# Substitutions in a nanobody against a Halorussus nuclease family protein

The target, a bifunctional nuclease family protein from Halorussus (possibly one domain of it): MDADIDAVRVAMTDDGPVPVIVLAPNDEEGVLPIFIGFEEAVSIARGMEAEDIGRPMTHDLTLDLVEELGGRVTRVVVSALEDNTYIADLHVDTPRGEAVVDARPSDSLALAARTNAPVEVEDDVFESGRRDRDEFDQLQDIKEVVDLEP

The starting nanobody: QVQLQESGGGLVQAGGSLKLSCTASGLSLDIFGAGWFRQIARKKREFVASIDGIEGNTNYLDSVKGRFIISRDDAKNTLYLQMNSLKPEDTAVYYCAAAITAYSYIDEDEVNYWGQGTQVTVSS

Predicted starting complex, target first:
């Protein structure tokens, strides 16, 4: 099913912030939350805001390399939950045909945010991990915790 | 620091009931996955029950379905396990568990925080 990156939120704990990506399917109620690392969350948020000032630089370099080699990110699919870890398939058109790269959701979504590539979630993945949106609407948006630009 | 503190264990006759409690400090149980595991003798810890989210979606080990009820009091940041119709095979150390992931169940390997455990003994 098609989904949007609805928000990057932060849950605060005594052991530090815990970022969460909130994916919202277009035609369904509820959301798919994916808990990720702080640096990855900042990267996704920067991609969503189209910010040019880069820390981390890795996702921008990755996309530059793909494009210099004649490739284009065409879609990201959150395709499985294996051993309580979400798996993403990063789809890339290349001069030799389509490549599908098994990747972390955080990296794949960081690239999707920068390219506006479609994001999809497999139906069984969404059904197994779906939560009520209201659970996450009270959390701070990561933009309120970090400065995405000076 | 994040801490989980269990209470409510003890000795009970078969057919009886106990209610376990787990109070969390340093994280909110309603955002993260929370649940109960048990360890029988020297075996691996086995999943018993979990609850997630504000809607309180629950999962249970098949052998406890209909007898055990997991619940949560968000105002007290406290997780409960109501254990009814207890059997001698329910004898175990029961652990409160919290995971930083929002999955429909909690695998032992994904648990980020454990309580110290509380003994439940069911006499025949």
């Amino acid at each position: 099913m098609d989904a949007d990156i609805d928000a990057v939120r932060v849950a605060m704990t005594d052991d530090g912030p815990v970022p969460v990506i909130v994916l919202a399917p277009n035609d369904e109620e509820g959301v798919l939350p994916i808990f990720i690392g702080f640096e990855e969350a900042v990267s996704i948020a920067r991609g969503m805001e189209a910010e040019d000032i880069g820390r981390p630089m890795t996702h921008d370099l990755t996309l530059d390399l793909v494009e210099e080699l004649g490739g284009r990110v065409t879609r990201v699919v959150v395709s499985a939950l294996e051993d309580n870890t979400y798996i993403a398939d990063l789809h890339v058109d290349t001069p030799r045909g389509e490549a599908v790269v098994d990747a972390r959701p955080s990296d794949s979504l960081a690239l999707a945010a920068r390219t506006n590539a479609p994001v999809e979630v497999e139906d069984d993945v969404f059904e197994s991990g779906r939560r009520d949106r209201d659970e996450f609407d009270q959390l701070q948006d990561i933009k309120e915790v970090v400065d995405l630009e000076p | 620091q994040v801490q989980l503190q269990e209470s409510g264990g003890g000795l009970v006759q078969a057919g009886g009931s106990l209610k376990l409690s787990c109070t969390a400090s340093g994280l909110s149980l309603d955002i993260f996955g929370a649940g109960w595991f048990r360890q029988i003798a020297r075996k691996k810890r086995e999943f018993v029950a979990s609850i997630d989210g504000i809607e309180g979606n629950t999962n249970y080990l098949d052998s406890v379905k209909g007898r055990f009820i997991i619940s949560r009091d968000d105002a007290k940041n406290t997780l409960y396990l109501q254990m009814n119709s207890l059997k001698p095979e329910d004898t175990a150390v029961y652990y409160c568990a919290a995971a930083i992931t929002a999955y429909s169940y909690i695998d032992e390997d994904e648990v980020n925080y454990w309580g110290q455990g509380t003994q439940v003994t069911v006499s025949s």

Numbering is sequential along each chain, with no antibody scheme applied. All structures and effects here are computed predictions, and binding has not been measured.

The site centres on target strand residues V18, P33 and F35, contacted by the binder's CDR1 and CDR3. CDR3 also reaches target L81, N84 and Y86, while CDR2 meets acidic target D132 and E135. Target D14 and D15 provide hydrogen bonds.

## N57->G and Y103->L

With N57->G and Y103->L, the binder is predicted to bind much more tightly than the start. Binder position 57 makes no steady contact as either residue. In CDR3, L103 keeps tyrosine's packing against target L81 and N84, but loses target Y86 and a hydrogen bond to the N84 backbone. Binder I31 gains contact with target L139. A compact hydrophobe may suit this patch, though the substitutions are not tested separately. Both carry forward.

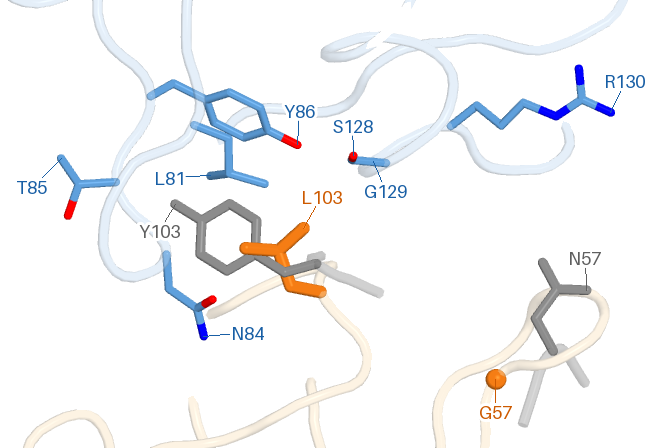
Y103->L and N57->G, with target L81, N84 and Y86; old side chains are gray, new ones orange and target residues blue. In every panel, a dashed line is a polar contact in that particular model; a bond that most other predictions lack is treated as absent in the text.

## L103->R

L103->R is expected to fall far below the running best. Leucine's packing on target L81 and N84 gives way to a complex that cannot be placed reliably. A long, charged side chain probably suits this partly nonpolar patch poorly. L103 stays.

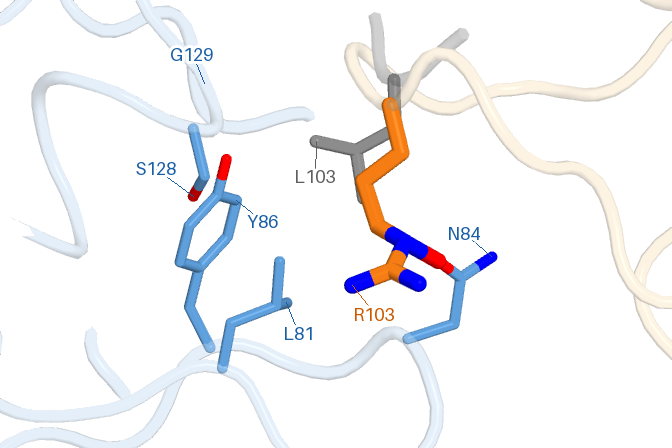
L103->R, with target L81, N84 and Y86.

## D52->E and A102->Q

Modelling D52->E with A102->Q suggests much poorer binding. Binder D52 only grazes target R131, whereas A102 sits against target P33, F35 and R131 and hydrogen-bonds to R131 through its backbone. No dependable pose emerges for the variant. Glutamine may crowd that space, but either substitution could be responsible, and neither is kept.

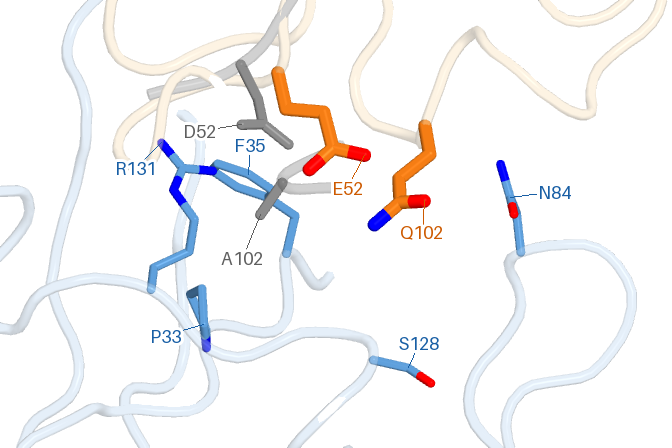
A102->Q and D52->E laid onto the earlier pose, with target P33, F35 and R131.

## Y113->W

Y113->W makes the binder superior to the running best in predicted binding. At the end of CDR3, tryptophan retains the hydrogen bond to target D15, though not tyrosine's packing there. Binder framework residue V2 gains a backbone hydrogen bond to D15. The indole can still donate to a carboxylate, and may settle the neighbouring N-terminus. W113 carries forward.

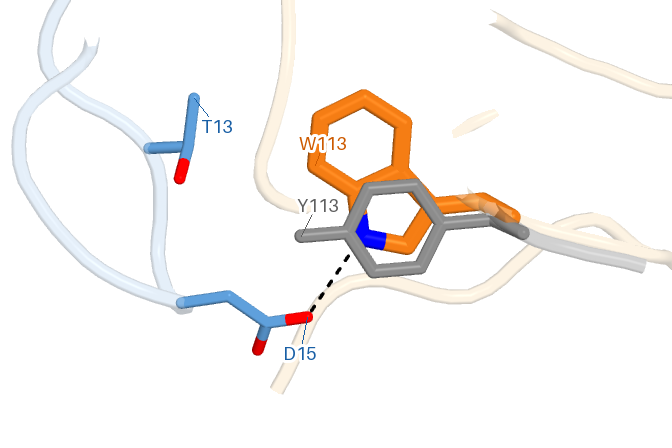
Y113->W, with target T13 and D15.

## T101->K

With T101->K, the binder is predicted to bind far more loosely. Threonine brushes target F35, while lysine lies against target N84. Binder L103 loses target L81, and the backbone hydrogen bonds from binder A102 to target R131 and binder Y105 to target N84 disappear. Lysine seems to disturb the seating of CDR3, so T101 stays.

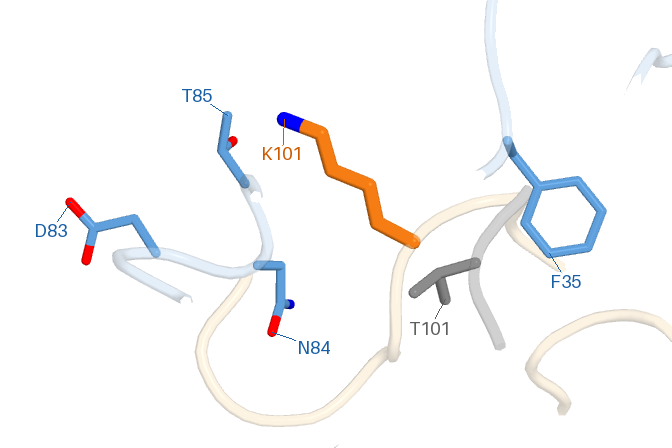
T101->K, with target F35, D83 and N84.

## D52->I and I54->R

The pair D52->I and I54->R is expected to outperform the running best. In CDR2, I52 packs against target R131, where aspartate had no steady contact. R54 keeps isoleucine's packing on target E135 and adds a backbone hydrogen bond to it. Removing a negative charge and adding a positive one plausibly suits this acidic surface. Both carry forward.

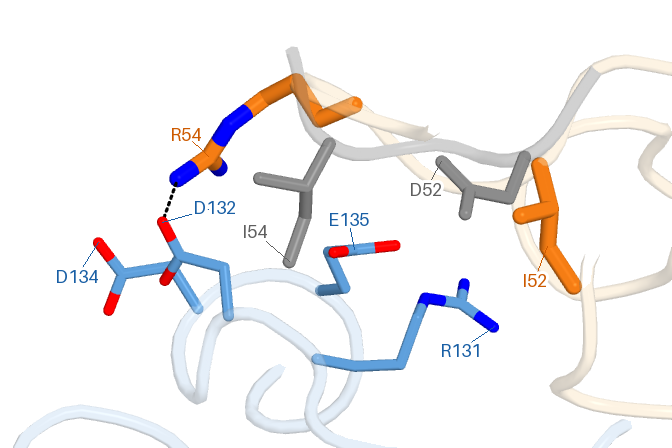
I54->R and D52->I, the old binder laid onto the new pose, with target R131, D132, D134 and E135.

## R54->I and L103->Y

Modelling the reversions R54->I and L103->Y suggests poorer binding. I54 still touches target E135 but lacks the backbone hydrogen bond. Y103 reaches target L81 and N84 as leucine does, yet binder A102 loses its packing on target P33 and F35. The larger ring may displace CDR3, although the lost charge could also matter. R54 and L103 stay.

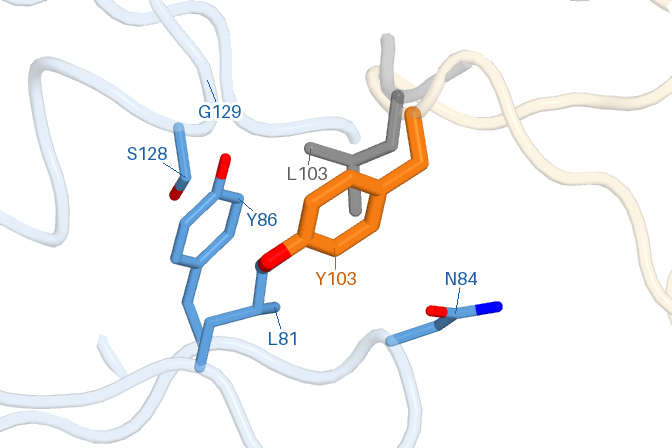
L103->Y, with target L81, N84 and Y86.

## G57->N and Y105->L

G57->N with Y105->L gives a design superior to the running best in computed binding. Neither new residue contacts the target steadily, so the benefit appears indirect. The backbone hydrogen bond to target N84 passes from binder Y105 to S104, binder L103 gains target Y86, and binder R54 bonds to the backbone of target D134. Binder I52 and E110 lose their packing on target R131 and N84, respectively. Both substitutions carry forward.

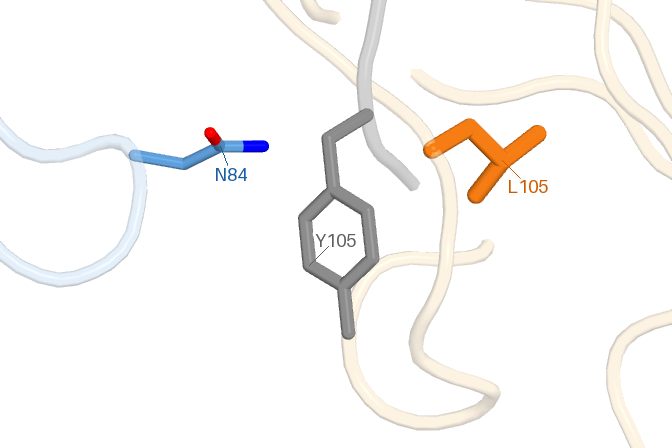
Y105->L, with target N84.

## R54->V and A102->Y

With R54->V and A102->Y, the binder is predicted to bind more loosely. Valine touches target D132 and E135 but gives up arginine's hydrogen bonds and its salt bridge with target D134. Y102 spreads across target I34, F35, L81, N84 and Y86, losing alanine's hold on P33 and R131, while binder L103 loses target N84 and Y86. Tyrosine's new contacts apparently fail to offset these losses. Neither is kept.

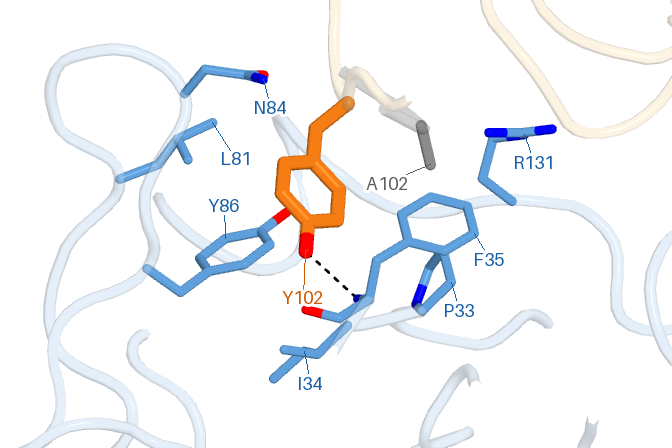
A102->Y, with target P33, F35, L81, N84 and Y86.

## F32->P and L103->A

The pair F32->P and L103->A is expected to underperform the running best badly. Binder F32 in CDR1 covers target T13, V18 and F35, and L103 covers target L81, N84 and Y86. The variant has no trustworthy pose, probably because both patches lose hydrophobic bulk, and proline may also distort CDR1. Both are discarded.

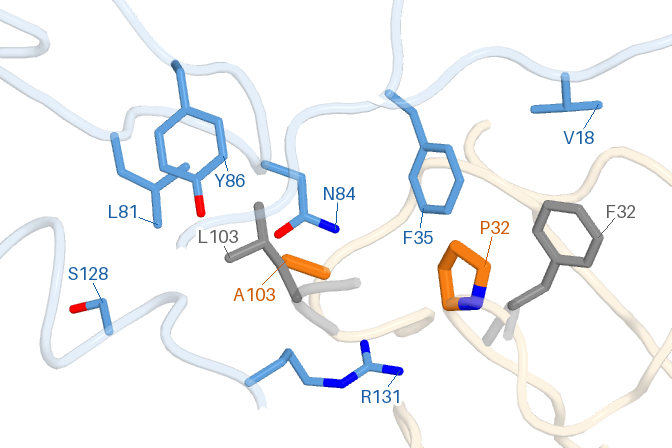
F32->P and L103->A laid onto the earlier pose, with target V18, F35, L81 and Y86.

## G26->D and R54->L

Modelling G26->D with R54->L suggests much poorer binding, and yields no reliable pose. Binder G26 in CDR1 shares a backbone hydrogen bond with target D14, so aspartate would bring like charges together. Leucine cannot reproduce arginine's salt bridge with target D134. Either could contribute, and neither is kept.

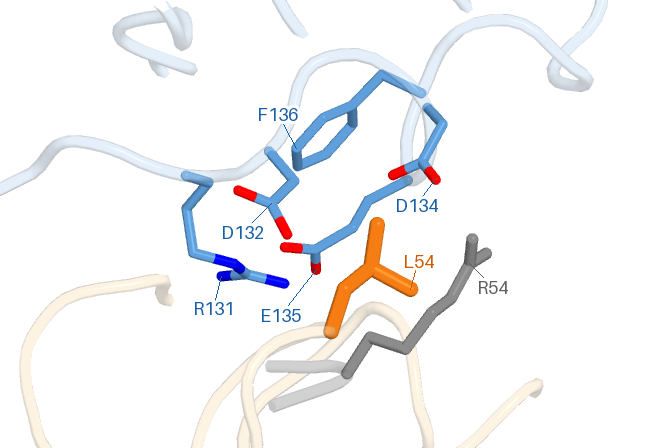
R54->L laid onto the earlier pose, with target D132, D134 and E135.

## D30->R and I100->W

D30->R with I100->W leaves the binder inferior to the running best in predicted binding. Position 30 in CDR1 touches the target only lightly as either residue. In CDR3, isoleucine packs on target V18 and F35, but tryptophan keeps only V18. Hydrogen bonds from binder R54 to the target D134 backbone and from binder S104 to target N84 also go. The indole may fit poorly here. Both are discarded.

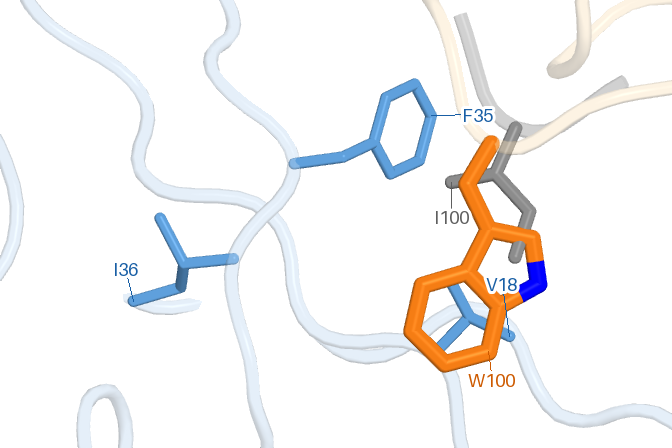
I100->W, with target V18, F35 and I36.

## G26->S and G53->S

With G26->S and G53->S, the binder is predicted to bind more loosely. S26 touches and hydrogen-bonds to target D14, replacing glycine's backbone-to-backbone bond. Binder V2, L27 and I31 lose target D14, T13 and F35, respectively. Position 53 in CDR2 remains marginal to the interface. A side chain at 26 may shift CDR1, though its effect is not isolated. Both glycines stay.

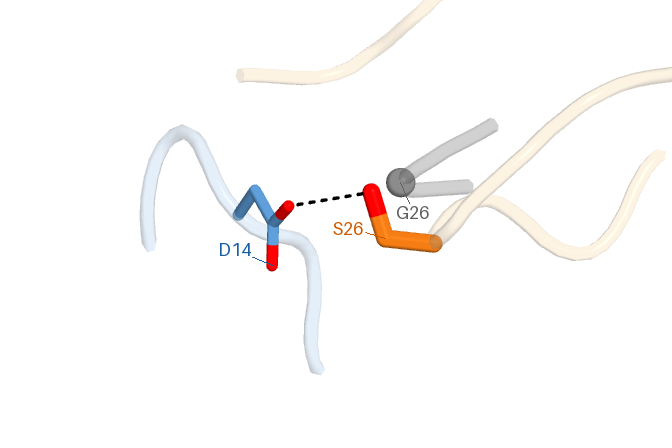
G26->S, with target D14.

## I100->L

I100->L is expected to underperform the running best. Leucine keeps target V18 but loses F35. Binder I31 also loses target F35, and binder S104 loses a hydrogen bond to target N84. Since the two side chains are isomers, shape is the likely cause. I100 stays.

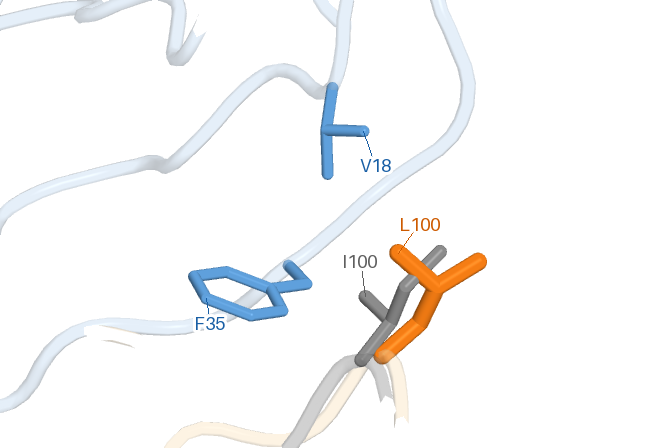
I100->L, with target V18 and F35.

## I31->A and I100->Y

Modelling I31->A with I100->Y suggests much poorer binding. Y100 retains contact with target V18 and F35. Binder I31 packs against target F35 and L139, whereas alanine only skims target A11 and F35. That lost packing is a plausible cause, though tyrosine's bulk may contribute. Neither is kept.

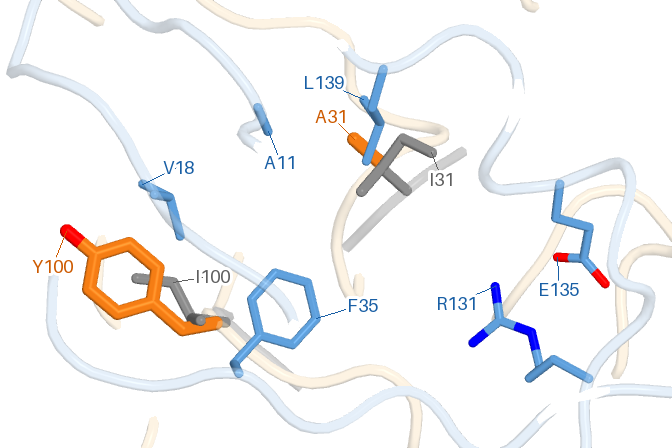
I31->A and I100->Y, with target A11, V18, F35 and L139.

## I31->V and F32->A

I31->V with F32->A leaves the binder far inferior to the running best in computed binding, with no credible pose. Both substitutions shrink CDR1 side chains that cover target F35, probably leaving too little nonpolar surface to anchor the loop. Both are discarded.

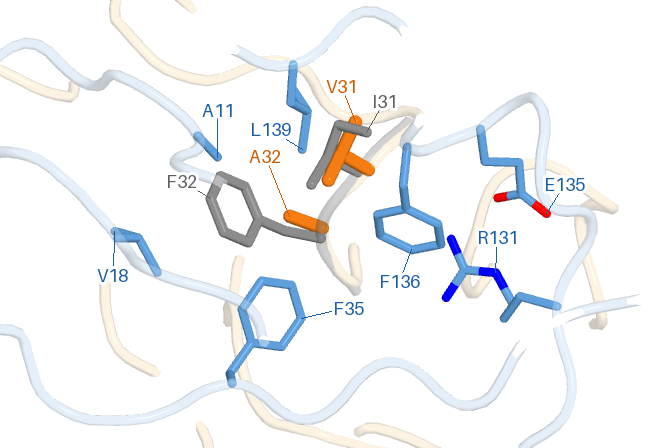
I31->V and F32->A laid onto the earlier pose, with target V18, F35 and L139.

## The resulting design

The best design overall carries D52->I, I54->R, Y103->L, Y105->L and Y113->W, with N57 restored. It is predicted to bind far better than the start, through a confidently modelled interface.

Its sequence: QVQLQESGGGLVQAGGSLKLSCTASGLSLDIFGAGWFRQIARKKREFVASIIGREGNTNYLDSVKGRFIISRDDAKNTLYLQMNSLKPEDTAVYYCAAAITALSLIDEDEVNWWGQGTQVTVSS

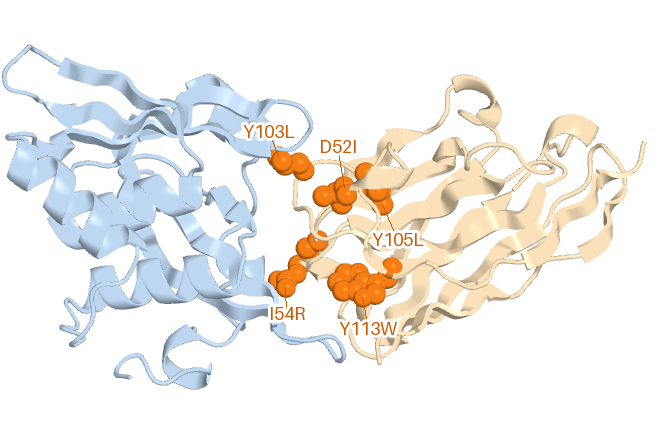
The final complex, with the target pale blue, the binder pale orange and side chains that differ from the start as orange spheres.

## What this target wants

The predictions favor a closely fitted hydrophobic cluster around target V18 and F35, supplied by binder I31, F32, I100 and a small A102. They favor leucine at binder 103 against target L81, N84 and Y86, with S104 hydrogen-bonding to N84. At the acidic edges, they favor binder R54 by target D134 and E135, G26 by target D14, and W113 by target D15.

They argue against long, charged side chains at binder 101 or 103 and against reshaping I100, even to leucine. Paired substitutions also caution against shrinking binder I31 or F32, enlarging G26 or A102, and making position 54 nonpolar.